Engineer: The target is bacterial acyl-ACP--UDP-N-acetylglucosamine O-acyltransferase: MKIHPTAIIDPKAELHETVEVGPYSVIDADVQIGAGTVIETHVRIYSGSRIGKFNRIHHATAIGGPPQNVGWDLNIKSGCIIGDNNVMREYFNMHRSQEEGGHTTIGNGCFLMENVTVSHDSHLGNNVIMVHAAATSGHVDIQDNAFVSGLSAIHQFCTIGENSMIGGCSKIVKDIPPYATADGNPATVIGLNAIGLKRAGFSPEARKKIKDAYKVIYHSNLNISQALKQLAEENDPSPEVQKIRNFFEKSERGVTDHR

The starting nanobody, numbered sequentially rather than by an antibody scheme, is: QVQLQESGGGLEQPGGSLRLSCATSGVIFIIESMGWYRQAPGKQRELVATFYYTGRTNYADFVEGRFTISRDNAKNTVYLQMNGLRPEDTAVYYCHADELYLDTGDEAHYWGQGTQVTVSS

Computed backbone of the complex, before any changes:
């Protein structure tokens, strides 16, 4: 185990023997860190954090700090869960859950650039990309393979659909549907994430079915309820179409309009 | 810059197997896909298989289920398991990778130097 002499690691922390800890890092009790994870310099890992395997945690990252809510009870025991194969770049910041026993979570294979913030009770899926200084407020869900461009801000309780893209400097105030590109302040849907779908390995046939579904939703004389009814009647077995239908049906905050 | 190191080529009998490996280094941001191309003498380079960052895969029709592309859990190496080899599979096999530069949005393409696969006739 390569632990720099200046690192301060609580003896009750549970680090796999292959973990590396760089200079001036501080790790609390009640922290678990899996095999192959590398912690660089000036990293702060708070109590209640569970970190998986093969993560790279860059300089000045803070994981598991308290929510920034005024008056939050510091005696509440909560934490963060981070999966495997994630990269957290310099000054990444992730807050623990507001709720006793709750967790803010990140899945696997995410790339989170410098100055990104994942606020309390947010949940990131797998292969999520957040570019520099993008931030969630509390209770944001970011589904698999979503791409959040730099300096974008996501309002609390929003869901960012799988394989969607958010343009740089955007303000997200409603849910972003899967496979879409959204941009602006406040953001609107501007089309499909066509390039991202190709890069993710979606077939031409799947991309066409996605396009056709969104034609019904956004480019017809139907409201959302009518569009969803029509898609249900078409009963396309495509997983992508079914995911689009489910996303719109389950949205609590409402889904972002097309520009 | 991304560097691609291929290995695993060689001489094999028809019906035999080979496992090609491609290790990556120098990744700054995200490798969106890795894959294998091949080039037989006098022919154009052609796609064999692609592994996308999402876990999705794509195979050329001529593979006919004989080859399998996979990636290790550390995301440093991609493999091509080649079974049921035929003389027409004789070619130089090239590793290919696409990197997305998250700071600029630019995309870069990288090639290995190739590894020879020879299937005796």
């Amino acid at each position: 185990m390569k632990i720099h002499p200046t690192a301060i690691i609580d003896p009750k922390a549970e680090l796999h023997e292959t973990v590396e800890v760089g200079p001036y890092s501080v790790i609390d009790a009640d922290v678990q860190i899996g095999a192959g994870t590398v912690i660089e310099t000036h990293v702060r890992i708070y109590s209640g954090s569970r970190i998986g395997k093969f993560n790279r945690i860059h300089h000045a990252t803070a994981i598991g700090g308290p929510p920034q809510n005024v008056g939050w009870d510091l005696n509440i025991k909560s934490g963060c869960i981070i999966g495997d194969n994630n990269v957290m770049r310099e000054y990444f910041n992730m807050h623990r859950s507001q709720e006793e026993g709750g967790h803010t979570t990140i899945g696997n294979g995410c790339f989170l650039m410098e100055n990104v913030t994942v606020s309390h009770d947010s949940h990131l899926g797998n292969n999520v990309i957040m570019v520099h200084a993008a931030a969630t407020s509390g209770h944001v869900d970011i589904q698999d393979n979503a791409f959040v461009s730099g300096l974008s801000a996501i309002h609390q309780f929003c869901t960012i659909g799988e394989n969607s893209m958010i343009g740089g400097c955007s303000k997200i105030v409603k849910d972003i549907p899967p496979y879409a590109t959204a941009d602006g302040n406040p953001a609107t849907v501007i089309g499909l994430n066509a390039i991202g779908l190709k890069r993710a390995g979606f077939s031409p046939e799947a991309r066409k079915k996605i396009k056709d579904a969104y034609k019904v939703i956004y480019h017809s004389n139907l409201n959302i309820s009518q569009a969803l009814k029509q898609l249900a009647e078409e009963n396309d077995p495509s997983p992508e179409v079914q995911k689009i239908r489910n996303f719109f049906e389950k949205s609590e905050r409402g889904v972002t309009d097309h520009r | 810059q991304v560097q691609l190191q291929e290995s695993g080529g060689g001489l094999e009998q028809p019906g035999g197997s080979l496992r090609l490996s491609c290790a990556t280094s120098g990744v700054i941001f995200i490798i969106e896909s890795m894959g294998w191309y091949r080039q037989a003498p006098g022919k154009q380079r052609e796609l064999v298989a692609t592994f996308y960052y999402t876990g999705r895969t794509n195979y050329a029709d001529f593979v006919e289920g004989r080859f399998t592309i996979s990636r290790d859990n550390a995301k440093n190496t991609v493999y091509l398991q080649m079974n049921g080899l035929r003389p027409e599979d004789t070619a130089v096999y090239y590793c290919h990778a696409d990197e997305l530069y998250l700071d600029t949005g630019d995309e870069a393409h990288y090639w290995g130097q190739g590894t020879q696969v020879t299937v005796s006739s």

Where does it sit?

Analyst: Its loops cover a hydrophobic patch formed by target Phe111, Met113, Ile129 and Phe147, plus the target stretch from Arg199 to Phe202. All structures and binding outcomes here are predictions from a modelled interface, not measurements.

Engineer: What does E32R/Y52R/L102E do? Glu32 forms a salt bridge with target Arg199, Tyr52 lies against target residues 199–201, and Leu102 covers the hydrophobic patch.

Analyst: Predicted binding is far weaker, so the starting design stays. No reliable pose emerges. Burying a carboxylate and placing arginines beside target Arg199 could both hurt.

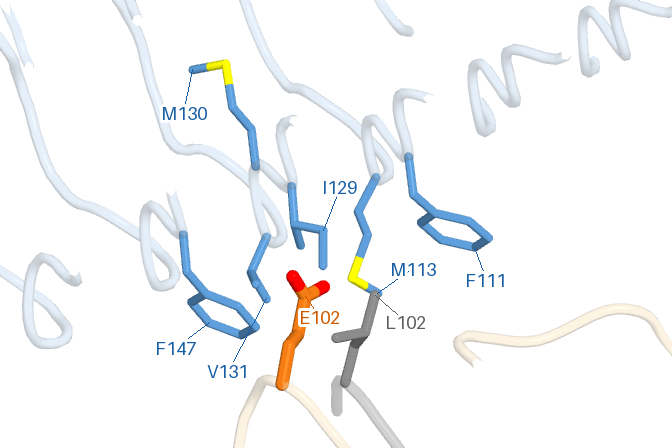
L102E overlaid on the earlier pose, with the old side chain gray, the new orange, and target residues including Phe111 and Phe147 blue. Throughout, dashed lines are the polar contacts of just the one model drawn; the description keeps to bonds found in a majority of the models.

Engineer: And I30V/Y53R? Ile30 touches target Phe111 and Ile129; Tyr53 touches target Asn127, Asn145 and Ala200.

Analyst: The modelled interface improves, making this the running best. Val30 keeps both contacts, while Arg53 reaches target Ile129 and hydrogen-bonds to the target's Asn127 backbone. Binder Glu32 loses its salt bridge. Arginine may suit this backbone-lined spot, but neither substitution is isolated.

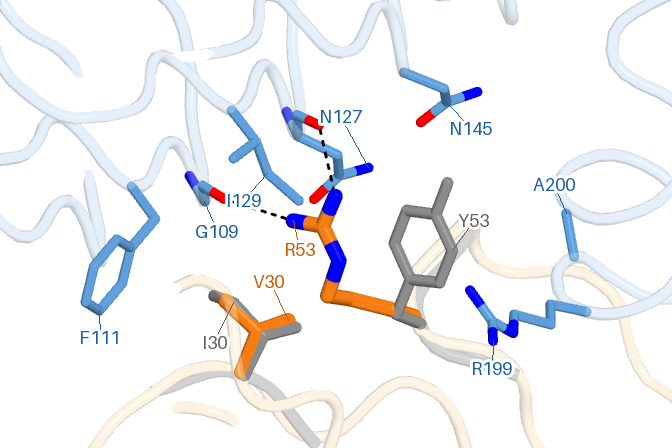
I30V/Y53R beside target Phe111, Asn127 and Ile129.

Engineer: What about L102P, where leucine contacts all four residues of the hydrophobic patch?

Analyst: Predicted binding is stronger, and proline is carried forward. It touches the same residues, so contacts don't explain the gain. Its ring may stiffen CDR3 in a suitable shape.

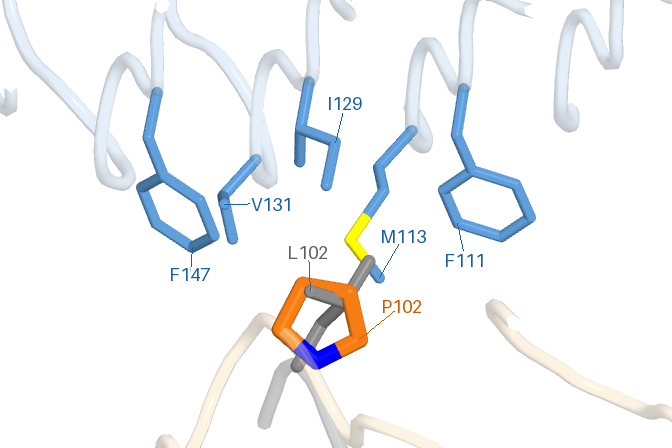
L102P against target Phe111, Met113, Ile129 and Phe147.

Engineer: F29I replaces a CDR1 ring resting on target Phe111. What follows?

Analyst: It is predicted to weaken binding and is dropped. Ile29 makes no lasting contact, and binder Val30 loses target Ile129. The shorter, branched side chain probably cannot replace ring-to-ring packing.

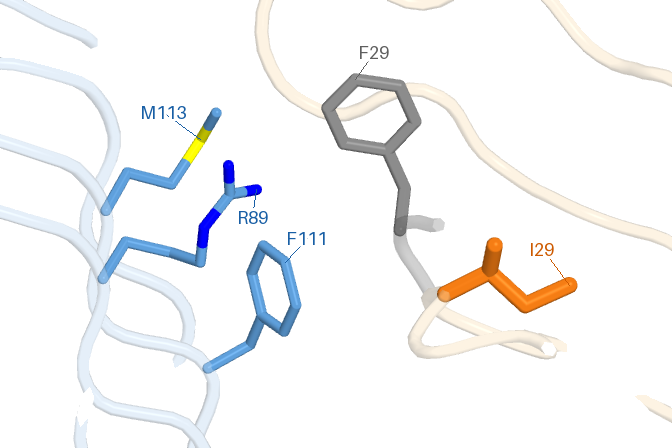
F29I near target Arg89, Phe111 and Met113.

Engineer: How about Y52L/R56Y/D103N? Tyr52 covers target residues 199–201, Arg56 touches target Gly201 and Phe202 and pairs with Glu240, and Asp103 grazes target Val131 and His132.

Analyst: The modelled interface deteriorates sharply, and the running best stands. The binder has no dependable placement. Losing the Tyr52 ring or the Arg56 salt bridge could be responsible.

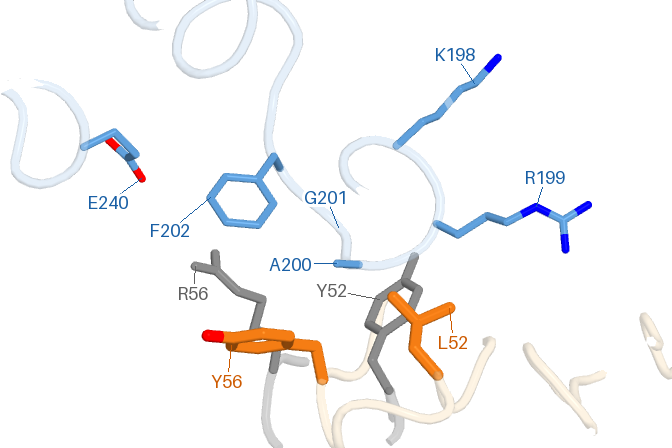
Y52L/R56Y near target Arg199, Phe202 and Glu240.

Engineer: And Y52S/R56F/D103T, starting from those same contacts?

Analyst: Predicted binding is greatly reduced, so this is discarded. Again there is no convincing pose. Serine offers little packing surface and phenylalanine cannot pair with a carboxylate, though their separate costs are unknown.

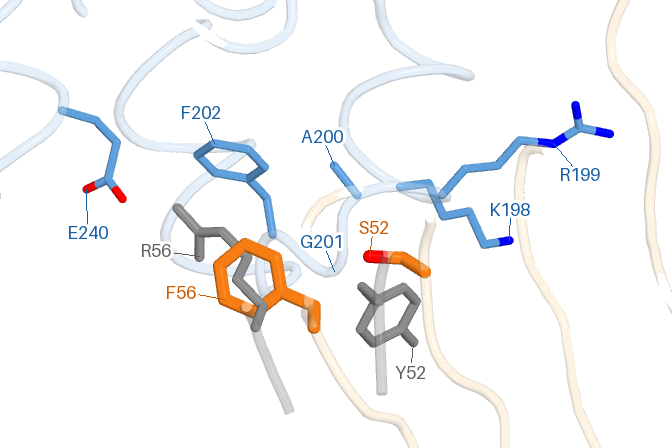
Y52S/R56F near target Arg199, Gly201 and Glu240.

Engineer: What of F29P/R53H? Phe29 touches target Phe111. Arg53 lies against target Asn127 and Ile129, and now hydrogen-bonds to the backbones of target Gly109 and Asn127.

Analyst: The predicted effect is negative, and neither is kept. Pro29 still touches target Phe111, but His53 contacts only target Ala200, and Val30 loses target Ile129. These losses may outweigh binder Glu32's restored salt bridge and Asp103's new contact with target Met113.

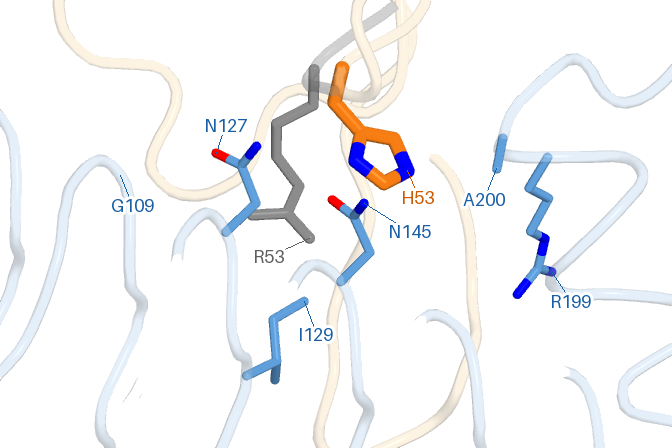
R53H among target Gly109, Asn127 and Ala200.

Engineer: How does T54S/G105L/A108Y fare? Thr54 touches target Asn145 and hydrogen-bonds to the target's Ala200 backbone. Gly105's backbone bonds to target Arg199, and Ala108 has no stable contact.

Analyst: Predicted binding is improved, and all three join the running best. Leu105 reaches target Phe147 and Met165, and binder Leu100 meets target Arg199. Ser54 only brushes the target, while Tyr108 stays unengaged. The added hydrophobic packing is a plausible, unseparated cause.

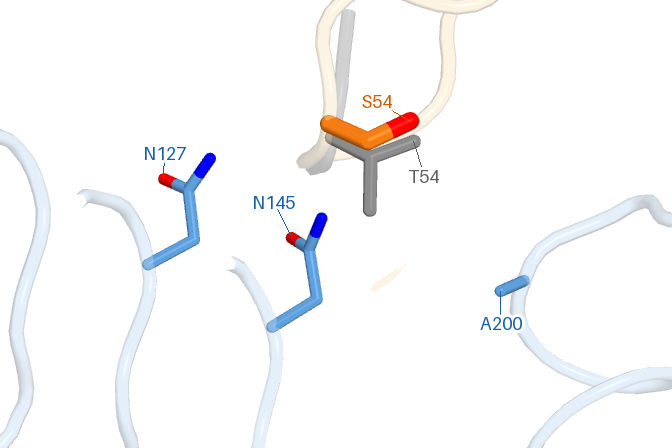
T54S beside target Asn127, Asn145 and Ala200.

Engineer: And D103E, where aspartate skims target Val131 and His132?

Analyst: Predicted binding is essentially unchanged, so Asp103 stays. The longer glutamate rests against target His132, a contact that apparently adds little.

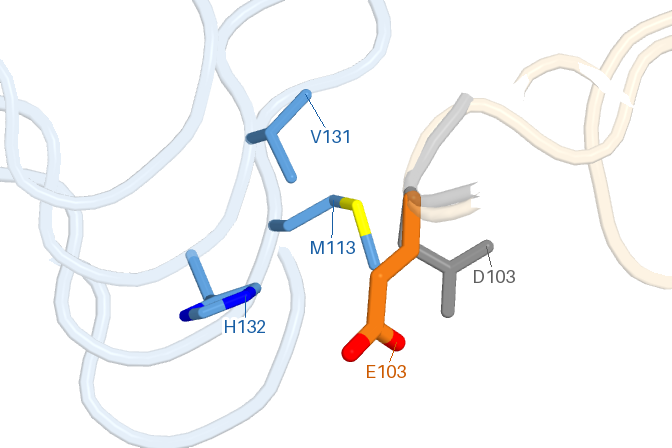
D103E near target Met113, Val131 and His132.

Engineer: What happens with F29L/L105F? Phe29 now touches target Phe111 and Met113, and Leu105 touches target Phe147 and Met165.

Analyst: The pair is predicted to weaken binding greatly and is dropped. Leu29 hardly reaches target Phe111, Phe105 finds no consistent contact, and Arg53 loses its bond to target Gly109, although binder Asp98 gains a salt bridge with target Arg199. Leucine may be too small at 29, and phenylalanine too bulky at 105.

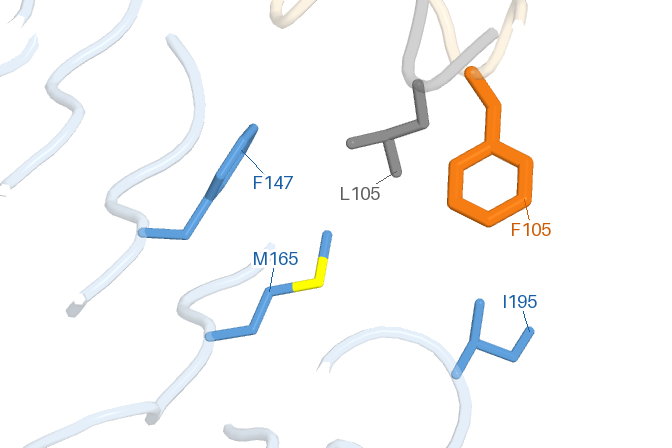
L105F near target Phe147, Met165 and Ile195.

Engineer: And R53K? Arginine bonds to the backbones of target Gly109 and Asn127 and touches Ile129.

Analyst: The predicted effect is about neutral, and Arg53 remains. Lysine touches target Asn127 and bonds to it through its own backbone, but lacks arginine's other contacts. A long, positive side chain may therefore matter more than those particular hydrogen bonds.

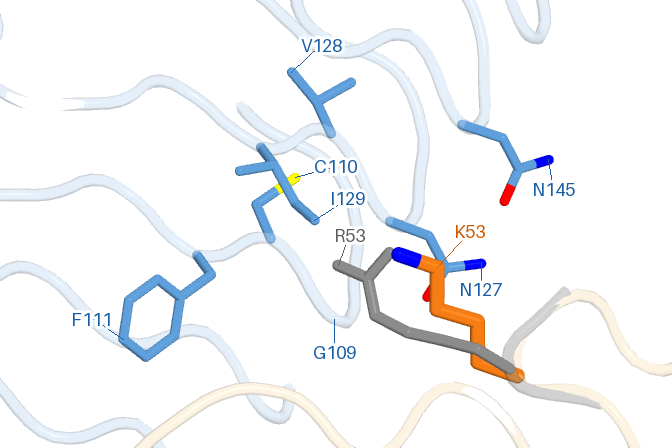
R53K beside target Gly109, Asn127 and Ile129.

Engineer: What about F29Y/E32I? Phe29 sits on target Phe111 and Met113, and Glu32 lies against target Arg199.

Analyst: The modelled interface improves, and this becomes the running best. Both positions keep their partners. Ser54 gains a hydrogen bond to the target's Ala200 backbone, and Leu105's backbone gains one to target Arg199, which binder Leu100 no longer touches. The loops may settle better, though neither substitution can take sole credit.

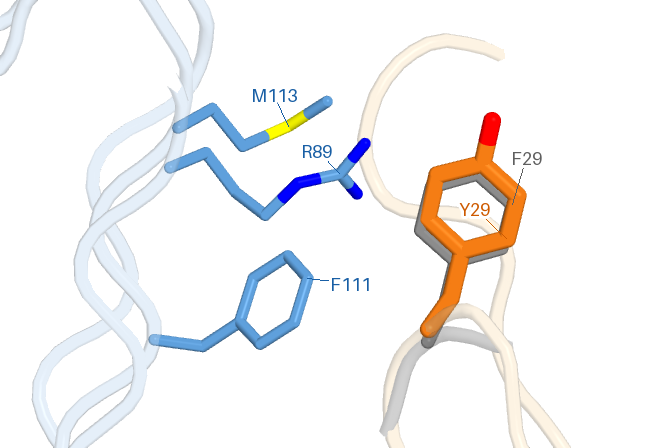
F29Y near target Arg89, Phe111 and Met113.

Engineer: Y52D replaces the ring lying along target Arg199, Ala200 and Gly201. What is the result?

Analyst: Predicted binding is much weaker, so tyrosine stays. No trustworthy pose is found. This single substitution suggests that a possible charge pair with target Arg199 cannot replace broad packing.

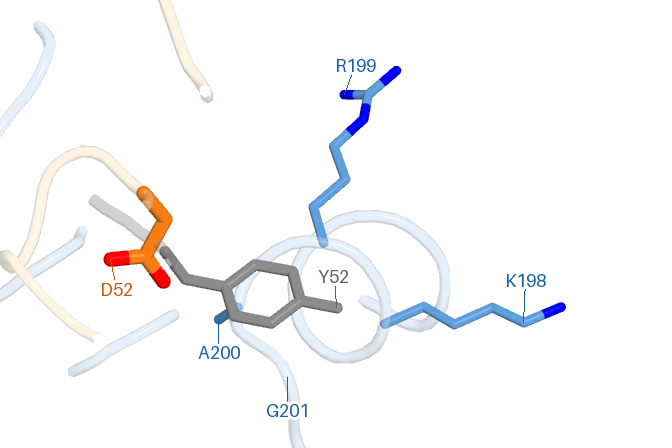
Y52D beside target Arg199, Ala200 and Gly201.

Engineer: And Y29F/I32D/R53S? Tyr29 touches target Phe111 and Met113, Ile32 touches target Arg199, and Arg53 engages target Gly109, Asn127 and Ile129.

Analyst: The predicted effect is strongly negative, and none is kept. Phe29 retains its partners and Asp32 adds a salt bridge with target Arg199, but Ser53 keeps only its backbone bond to target Asn127. Losing the long cation probably contributes.

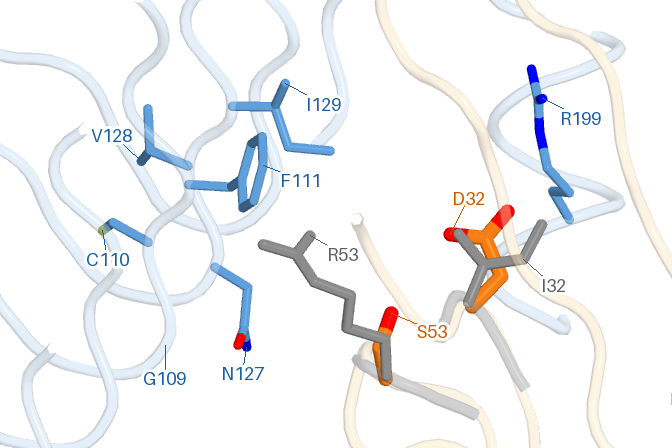
I32D/R53S near target Gly109, Asn127 and Arg199.

Engineer: How about V30F/R53L? Val30 touches target Phe111 and Ile129, and Arg53 has the contacts just described.

Analyst: The modelled interface deteriorates markedly, leaving the running best in place. Phe30 keeps both partners, while Leu53 touches only target Asn127. Binder Asp103 replaces Pro102 against target Met113, and Leu105 loses target Met165. Lost charge at 53 and extra bulk at 30 could both contribute.

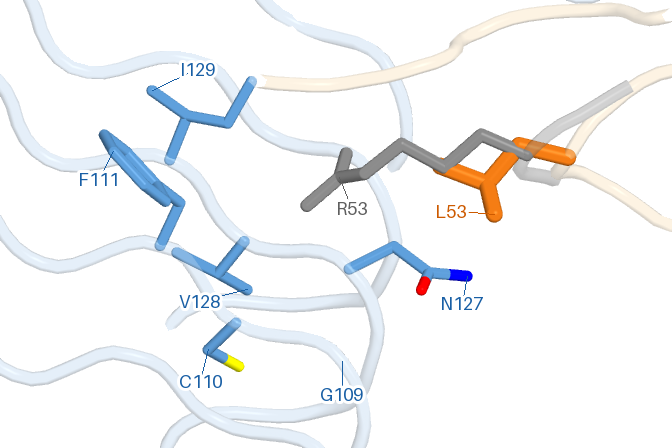
R53L beside target Gly109, Asn127 and Ile129.

Engineer: Which design is best overall?

Analyst: The one carrying F29Y/I30V/E32I/Y53R/T54S/L102P/G105L/A108Y, whose predicted binding is far stronger than the start's: QVQLQESGGGLEQPGGSLRLSCATSGVIYVIISMGWYRQAPGKQRELVATFYRSGRTNYADFVEGRFTISRDNAKNTVYLQMNGLRPEDTAVYYCHADELYPDTLDEYHYWGQGTQVTVSS

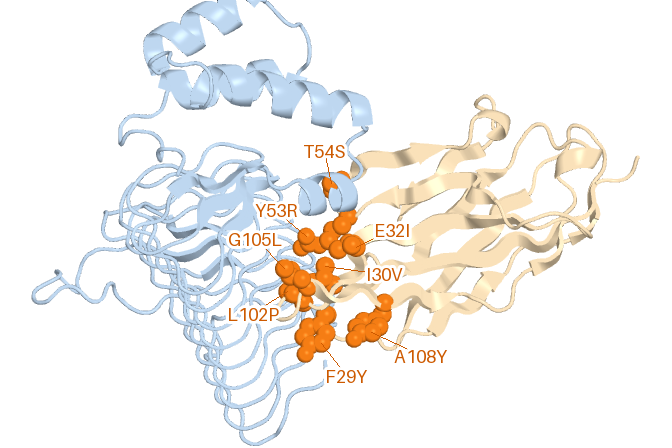
The final complex, with the target pale blue, the binder pale orange and substituted side chains as orange spheres.

Engineer: What does this target want from a binder?

Analyst: The predictions favor covering the target's hydrophobic patch with an aromatic ring at binder position 29, compact valine at 30 and proline at 102, with leucine at 105 extending to target Met165. In CDR2, they favor tyrosine at 52 along target residues 199–201, arginine or lysine at 53 beside target Asn127, and probably arginine at 56 opposite target Glu240. Binder Ile32 and Glu107 flank target Arg199, and Ser54 bonds to target Ala200.

They disfavor aspartate at 52 and nonaromatic residues at 29. On evidence from combined substitutions only, they also disfavor removing the cation at 53 or 56, putting charge at 102, and adding bulky rings at 30 or 105. An extra salt bridge to target Arg199 does not ensure stronger predicted binding.